Researcher: How does a minibinder grip a surface where small, mostly nonpolar side chains lie among acidic and basic ones? It has to cover the first kind without leaving the charges buried and unpaired. That is the problem at this site on DksA from Vibrionaceae.

The target sequence: MLDIKKVAQLQQNLESEKEEVRSRLEDALIRLTGLETSHVPTAHLIKLCRHESEKLHEDGLRLEKIDAAICAIHTGLFGLCADCEEEIDAHDLEKDAAEPRCSSCREHSLYVHDRPQ

The starting binder: SEEEEIKKEIKKEVEKLSKEFLKLFIEAIEKGISDKEVKKRMKEILGDLLGETEADLGLQMFRNLKKGKRSEEEVLSALRPLMYLIVGDPYNN

The two are predicted to dock like this:
């Protein structure tokens, strides 16, 4: 289902989105804090955004998923469900290359989404 | 140069953390420590730097070692990119 060419295309999509999200975060952080963050590692930007408001928080979470998916490609783990280790359907990965879970485990996670924080 | 010194420090930290995780994984296999406890110990090593998606990848690497799908050296090699992701390199990302 996922050949080398398809994985390369999905990685290219992830890298492109990473640059878009990172640019948005850097611009927003300048506006909110006055800090230039273009030199800040992605992991640290993600942490900075963790306690921020809706859009910064959402972009930080997205950046984290994207970076993890790229790392999964480099480490031979891409396309495997983080919970059950079964292959994630190629259709789901084409919709979102950063998807970490198969549809079954994703459906189960939605039921626990209502837990108090 | 300052850039070279920073890269050197990051490389040392990545190697230290990668070996620390591998040591944890080997101990966990020997003692039959659960996936949940391994995740807890990964968070103790990295604190707030470890996000849920990086923890997922770390656990997958642990399970690969536990099941014999990868050798210790192969897992160490996979842990290095994970640690670079977590630590960050301002000159390479």
């Amino acid at each position: 289902m996922l050949d080398i060419k398809k994985v390369a295309q999905l990685q290219q999509n992830l890298e492109s989105e990473k640059e878009e999200v990172r640019s948005r975060l850097e611009d927003a952080l300048i506006r909110l804090t006055g800090l230039e963050t273009s030199h800040v590692p992605t992991a640290h930007l993600i942490k900075l955004c963790r306690h921020e408001s809706e859009k910064l928080h959402e972009d930080g979470l997205r950046l984290e998923k994207i970076d993890a998916a790229i790392c999964a490609i480099h480490t031979g783990l891409f396309g495997l469900c983080a919970d059950c280790e079964e292959e994630i359907d190629a259709h789901d990965l084409e919709k979102d290359a950063a998807e970490p879970r198969c549809s079954s485990c994703r459906e189960h996670s939605l039921y626990v989404h209502d837990r108090p924080q | 140069s300052e850039e070279e010194e920073i890269k050197k420090e990051i490389k040392k930290e990545v190697e230290k953390l990668s070996k620390e995780f591998l040591k944890l994984f080997i101990e966990a296999i020997e003692k039959g420590i659960s996936d949940k406890e391994v995740k807890k110990r990964m968070k103790e090593i990295l604190g707030d730097l470890l996000g849920e998606t990086e923890a997922d990848l770390g656990l997958q690497m642990f399970r690969n070692l536990k099941k014999g799908k990868r050798s210790e050296e192969e897992v160490l090699s996979a842990l290095r990119p994970l640690m670079y992701l977590i630590v960050g390199d301002p000159y390479n990302n």

Modeller: All structures and outcomes here are computed predictions, with nothing measured at the bench. The binder starts with helices 3 and 4 across the target's Ala68, Cys71, Ala72, Thr75 and Leu77, a patch bordered by target charges such as Glu64, Asp67, Glu85 and Arg101. Each step alters the incumbent, the best design so far, and is judged against it.

Researcher: What happens with Asp35 to Glu, in the binder's helix 2?

Modeller: Predicted affinity falls sharply. Neither acid has a lasting contact with the target. Elsewhere, binder Thr53 gains a hydrogen bond to the target's Glu64 backbone and binder Arg70 loses one to its Gly76 backbone, but these shifts do not explain so large a drop.

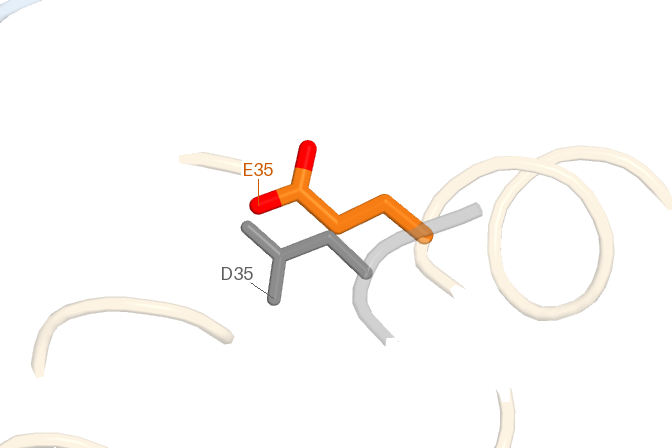
Asp35 to Glu, with the old side chain gray and the new one orange; target residues, blue in close-ups, are too distant to appear. These views use one predicted model apiece and draw its polar contacts as dashes; only those that persist from model to model count as bonds in the text.

Researcher: And Leu85 to Phe, in helix 4?

Modeller: That is predicted to be very harmful. Leucine rests against the target's Asp67 and Cys71, whereas the variant cannot be placed on the target reliably. The rigid ring may be too bulky for this space.

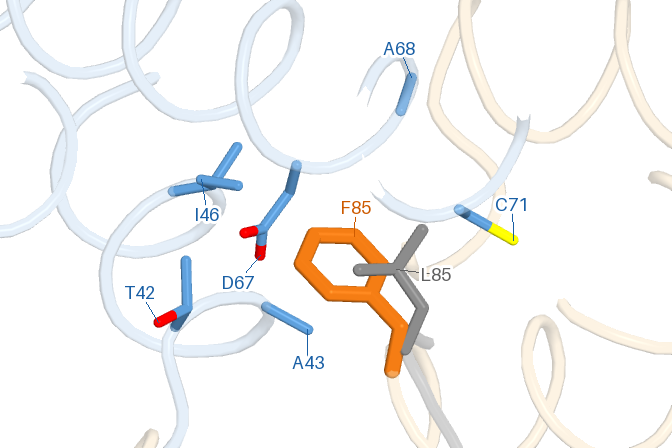
Leu85 to Phe, overlaid on the earlier design's pose, near target Asp67, Ala68 and Cys71.

Researcher: What about Arg70 to Asp, in the loop after helix 3?

Modeller: It is predicted to be strongly deleterious, so the starting design remains the incumbent. Arginine hydrogen-bonds to the backbone of the target's Thr75 and Gly76, where a helix ends. Aspartate makes no stable contact, and its negative charge probably suits the exposed carbonyl oxygens there poorly.

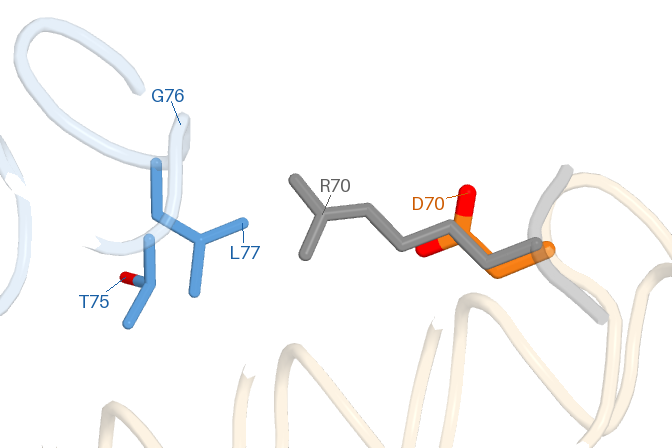
Arg70 to Asp, beside target Thr75, Gly76 and Leu77.

Researcher: How do Thr53 to Tyr and Glu54 to His fare together, early in helix 3?

Modeller: Predicted affinity rises greatly, and this becomes the incumbent. Tyrosine gives up threonine's side-chain hydrogen bond to target Glu64, but keeps the backbone bond and extends the packing from the target's Glu64 and Lys65 to Pro100. Histidine removes a negative charge beside target Glu64, bonds to it through the backbone, touches target Ala68 and hydrogen-bonds to target Asp67. Wider packing and less repulsion are plausible causes, though neither replacement can be credited alone.

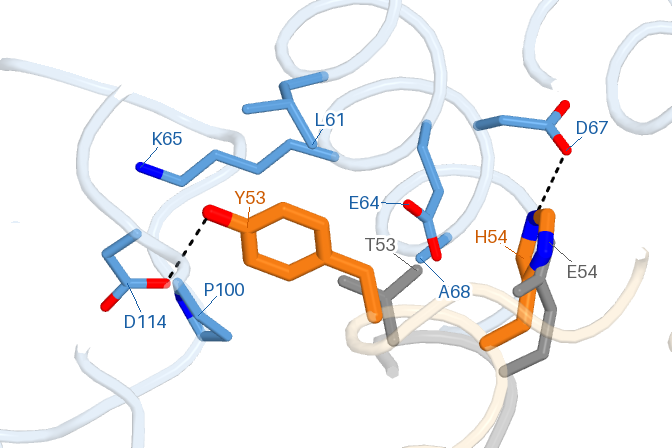
Thr53 to Tyr and Glu54 to His, among target Glu64, Lys65, Asp67, Ala68 and Pro100.

Researcher: On that new incumbent, what does Lys67 to Leu do?

Modeller: It is predicted to be neutral and is not kept. This helix 3 lysine forms a salt bridge with target Glu85, while leucine finds no lasting partner. The bridge seems dispensable, perhaps because the binder's Arg63 and Lys69 also pair with that acid.

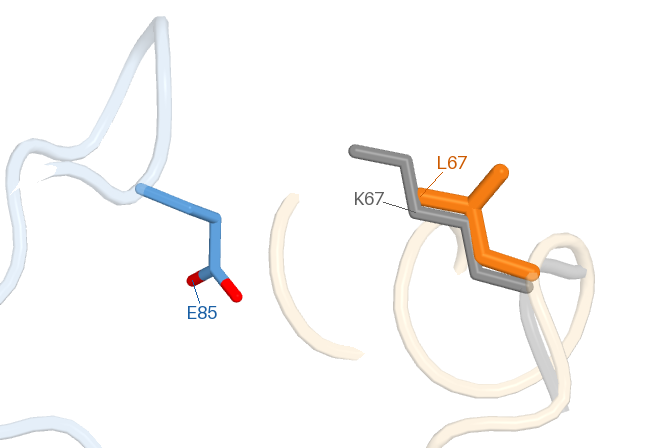
Lys67 to Leu, with target Glu85.

Researcher: And Asp48 to Thr, in the loop before helix 3?

Modeller: Predicted affinity falls steeply. Aspartate lies against target Lys47, and its backbone hydrogen-bonds to target Arg50. Threonine only grazes that lysine and loses the bond, while distant contacts with the target's Thr75 and Glu85 also go. Branching close to the backbone may reshape the loop and shift the binder.

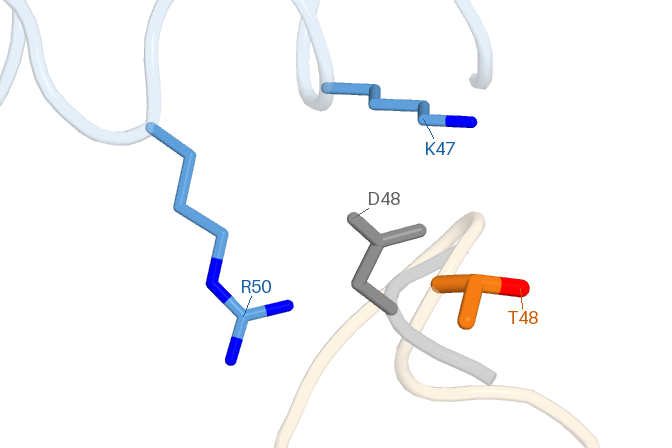
Asp48 to Thr, near target Lys47 and Arg50.

Researcher: What comes of Tyr53 to Trp?

Modeller: The replacement is predicted to be harmful. Tryptophan retains tyrosine's contacts with the target's Glu64, Lys65 and Pro100 and also reaches its Leu61. The contacts do not account for the decline, but they show that touching more residues need not improve a design.

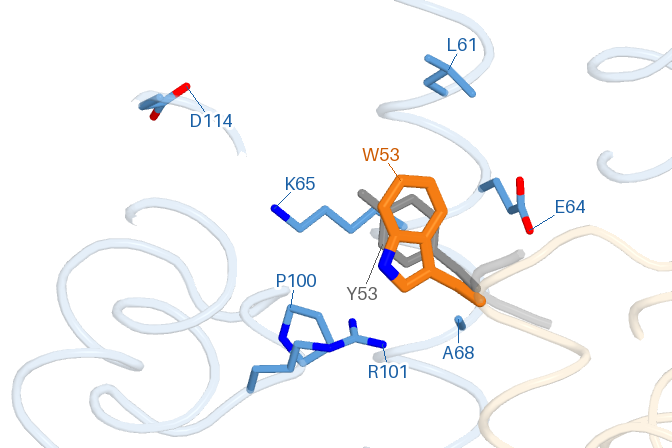
Tyr53 to Trp, among target Leu61, Glu64, Lys65 and Pro100.

Researcher: Suppose Asp48 to Arg comes with Val87 to Leu, in helix 4?

Modeller: The pair is predicted to be deleterious. Arginine preserves the contact with target Lys47 and the backbone bond to target Arg50. Leucine brushes the target's Pro41 and His44, where valine has no firm contact in the incumbent. A positive charge beside basic target residues could be the cost, but the two effects are not separated.

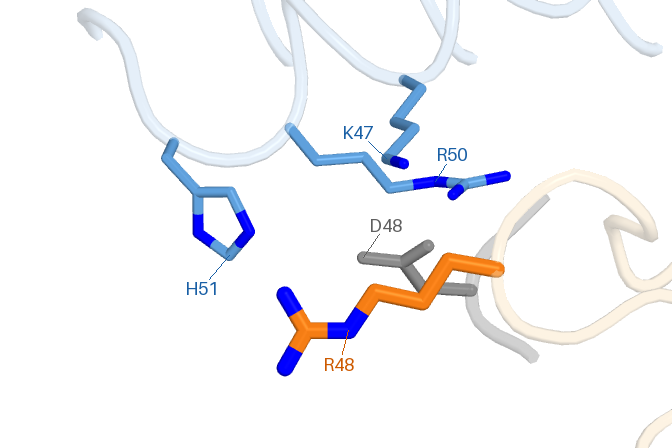
Asp48 to Arg, beside target Lys47, Arg50 and His51.

Researcher: How about His54 to Phe?

Modeller: Predicted affinity falls a long way, and no dependable bound arrangement emerges. Histidine fits against the target's Glu64 and Ala68 and hydrogen-bonds to its Asp67. A larger ring with no polar atoms is probably a poor match between those acids.

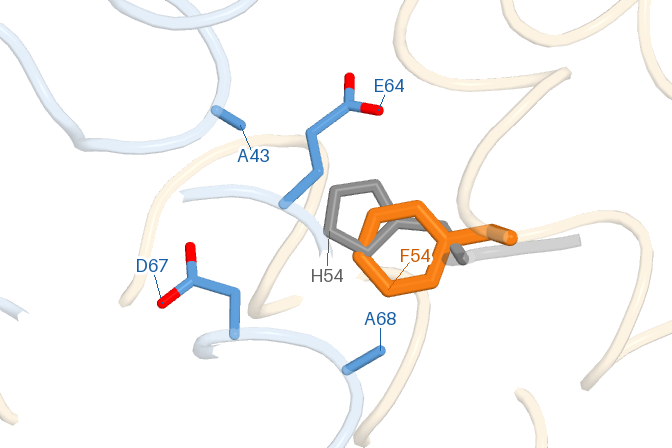
His54 to Phe, near target Glu64, Asp67 and Ala68.

Researcher: What of Asp56 to Met in helix 3, with Ala78 to Leu in helix 4?

Modeller: Together they are predicted to be harmless, but the incumbent stays. Methionine trades the salt bridge to target Arg101 for packing against that residue and target Pro100, still touching target Ala82. Leucine meets target Thr75, as alanine does. The added packing may offset the lost charge pair.

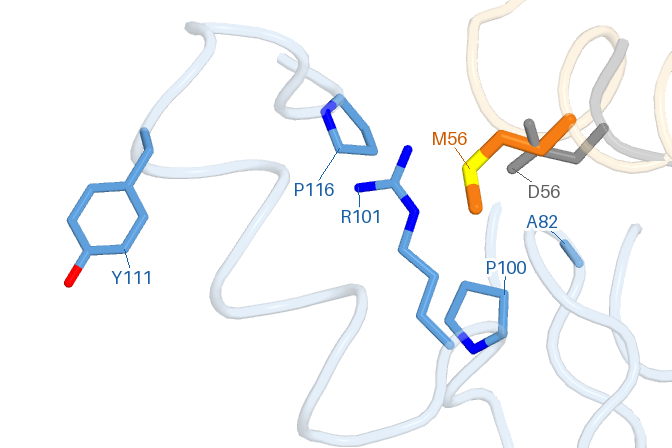
Asp56 to Met, among target Ala82, Pro100 and Arg101.

Researcher: And Leu49 to Arg, in the loop before helix 3?

Modeller: This is predicted to be beneficial, and it is carried forward. Leucine sits against the target's Ala43 and His44, whereas arginine only skims its Lys47 and Arg50. Binder Val87 regains a backbone hydrogen bond to target His44, and binder His54 loses its bond to target Asp67. The loop may settle better with a polar residue here, though the contacts give no clear explanation.

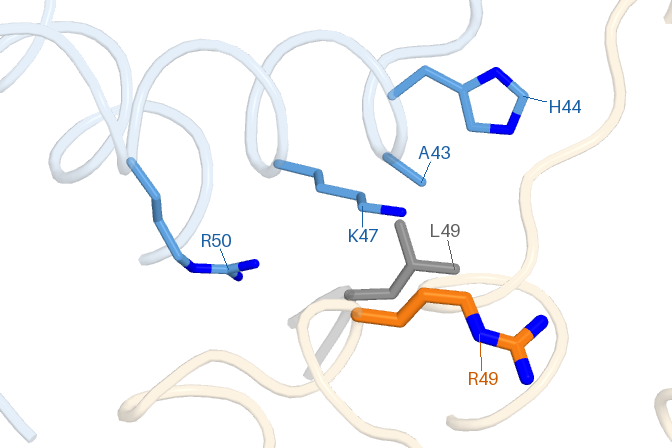
Leu49 to Arg, near target Ala43, His44, Lys47 and Arg50.

Researcher: With Arg49 in place, what if Tyr53 to Thr and His54 to Glu restore the original pair?

Modeller: That step is predicted to be strongly harmful. Threonine recovers hydrogen bonding to target Glu64 but loses the contact with target Pro100. Glutamate gains a salt bridge to target Arg50, yet again puts a negative charge near target Glu64. The new polar bonds apparently cannot make up for the lost packing and renewed repulsion.

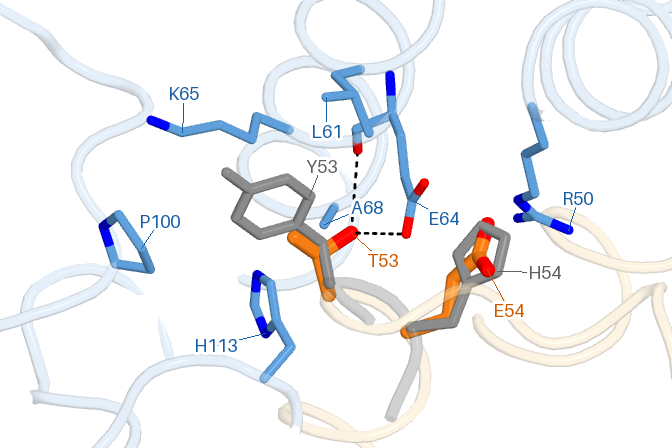
Tyr53 to Thr and His54 to Glu, among target Arg50, Glu64, Lys65 and Pro100.

Researcher: What about Arg70 to Met, with Asn93 to Asp at the binder's C-terminus?

Modeller: Predicted affinity is essentially unchanged, and neither is adopted. Methionine loses arginine's bonds to the target backbone at Thr75 and Gly76. Aspartate, unlike the unengaged asparagine, forms a salt bridge with target Arg22, hydrogen-bonds to target Thr42 and touches target Pro41. A gain may be cancelling a loss, or methionine may simply be better tolerated than aspartate at position 70.

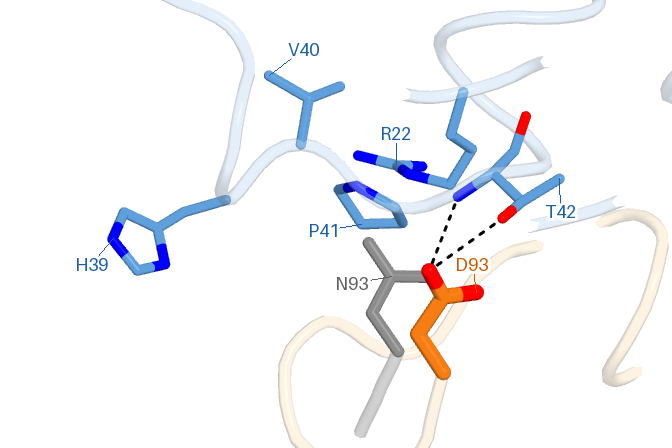
Asn93 to Asp, near target Arg22, Pro41 and Thr42.

Researcher: How does Leu57 to Phe, in helix 3, turn out?

Modeller: It is predicted to be highly deleterious. Leucine nestles among the target's Ala68, Cys71 and Ala72. Phenylalanine leaves both alanines and lies against the target's Cys71 and Thr75, while binder Met61 loses touch with that threonine. The ring probably cannot sit as snugly, and displaces its neighbour.

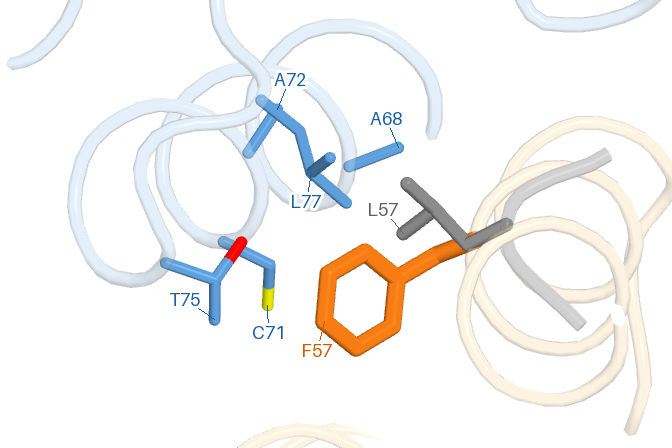
Leu57 to Phe, against target Ala68, Cys71, Ala72 and Thr75.

Researcher: And Leu85 to Ile?

Modeller: The replacement is predicted to be neutral, so leucine stays. Both side chains lean on the target's Asp67 and Cys71. Given the phenylalanine result, size seems to matter more here than where the chain branches.

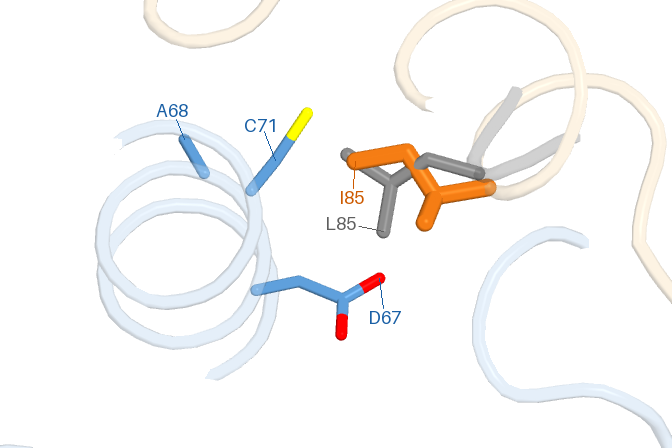
Leu85 to Ile, beside target Asp67, Ala68 and Cys71.

Researcher: What follows from Asp56 to Leu, with Pro90 to Phe in the binder's tail?

Modeller: Predicted affinity falls. Leucine contacts the target's Ala82, Pro100 and Arg101, but forfeits the salt bridge to that arginine. Phenylalanine exchanges proline's contact with target Pro41 for the target's Ala43, His44 and Lys47, and some contacts with target Glu85 and Cys71 disappear elsewhere. The neutral step containing Met56 also loses the Arg101 bridge, so that loss alone is an unlikely explanation.

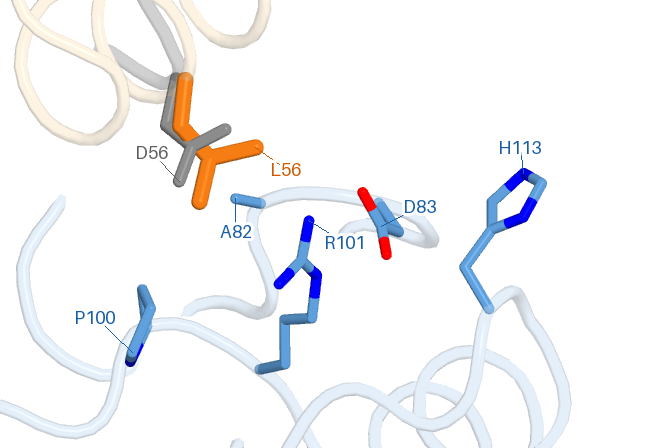
Asp56 to Leu, among target Ala82, Asp83, Pro100 and Arg101.

Researcher: What does Leu85 to Glu do?

Modeller: It is predicted to be harmless, though it is not retained. Glutamate keeps leucine's contacts with the target's Asp67 and Cys71, despite sharing that aspartate's charge. Its flexible stem may supply enough packing, and a restored hydrogen bond from binder His54 to target Asp67 may compensate for some repulsion.

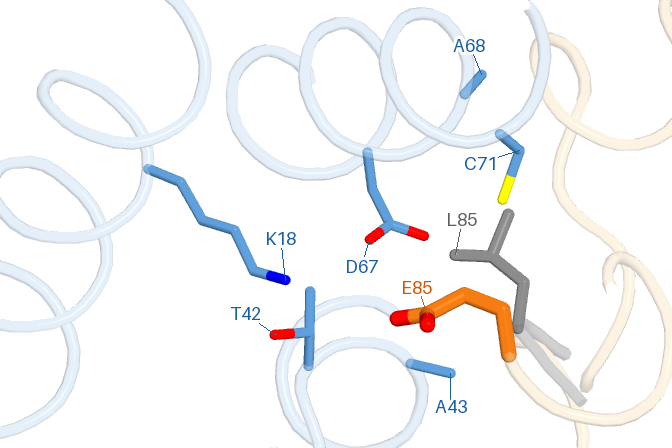
Leu85 to Glu, near target Lys18, Asp67 and Cys71.

Researcher: And Gly51 to Asn, just before helix 3, with Tyr53 to Asp?

Modeller: These are predicted to be severely harmful, leaving the binder's placement uncertain. In the incumbent, glycine lightly touches the target's Arg50 and Glu64, and tyrosine covers its Glu64, Lys65 and Pro100. Aspartate could repel that glutamate, or asparagine could strain the loop; either or both may be responsible.

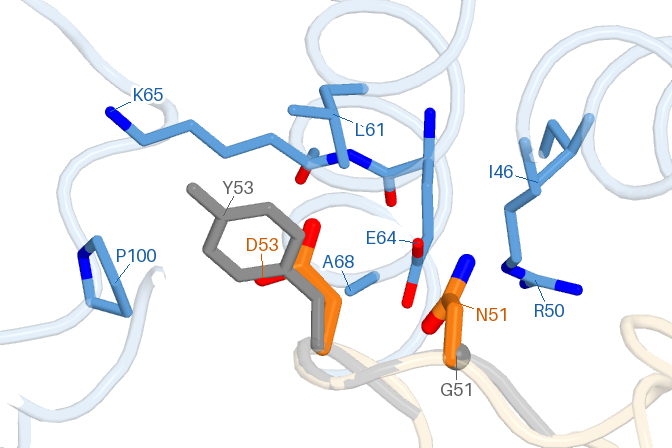
Tyr53 to Asp and Gly51 to Asn, overlaid on the earlier design's pose, near target Arg50, Glu64, Lys65 and Pro100.

Researcher: How about Arg49 to Lys, with Met61 to Val in helix 3?

Modeller: Predicted affinity holds about level, and the incumbent stands. Lysine keeps the positive charge and a faint contact with target Arg50. Valine only grazes target Leu77, whereas the longer methionine rests on both it and target Thr75. That reach appears dispensable, at least in this combination.

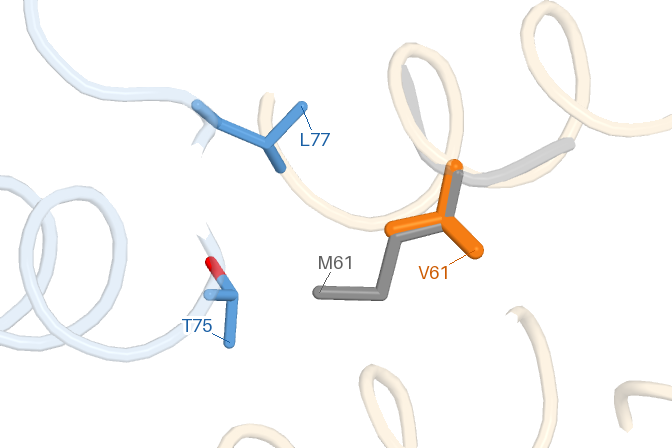
Met61 to Val, beside target Thr75 and Leu77.

Researcher: Which design comes out best overall?

Modeller: The one carrying Leu49 to Arg, Thr53 to Tyr and Glu54 to His. Its predicted affinity is far above the start's, and its interface is modelled with confidence.

Its sequence: SEEEEIKKEIKKEVEKLSKEFLKLFIEAIEKGISDKEVKKRMKEILGDRLGEYHADLGLQMFRNLKKGKRSEEEVLSALRPLMYLIVGDPYNN

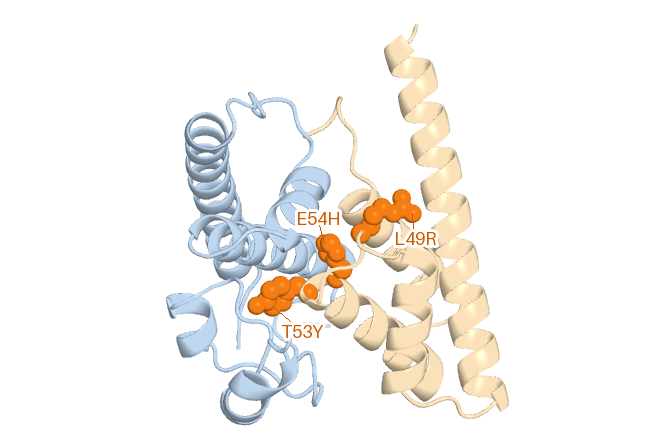
The whole final complex, with the target pale blue, the binder pale orange and side chains that differ from the start as orange spheres.

Researcher: So what does this target want from a binder?

Modeller: The predictions favor an interface centred on the binder's helix 3, with leucine at 57 fitted to the target's Ala68, Cys71 and Ala72. Around target Glu64 they favor the polar rings of binder Tyr53 and His54 as a pair. In the binder's loops, they prefer aspartate at 48, arginine or perhaps lysine at 49, and arginine over aspartate at 70, facing the target's backbone. Binder position 85 accepts leucine, isoleucine or glutamate, and the salt bridge from binder Lys67 appears optional.

They disfavor phenylalanine at binder positions 54, 57 and 85, tryptophan at 53 and threonine at 48. Acids at 53 or 54 also look unfavorable, although that evidence comes only from paired replacements. Even the mild Asp35 to Glu is best avoided, for reasons the contacts leave open. Across this site, the predictions reward suitable size and charge more reliably than extra contact.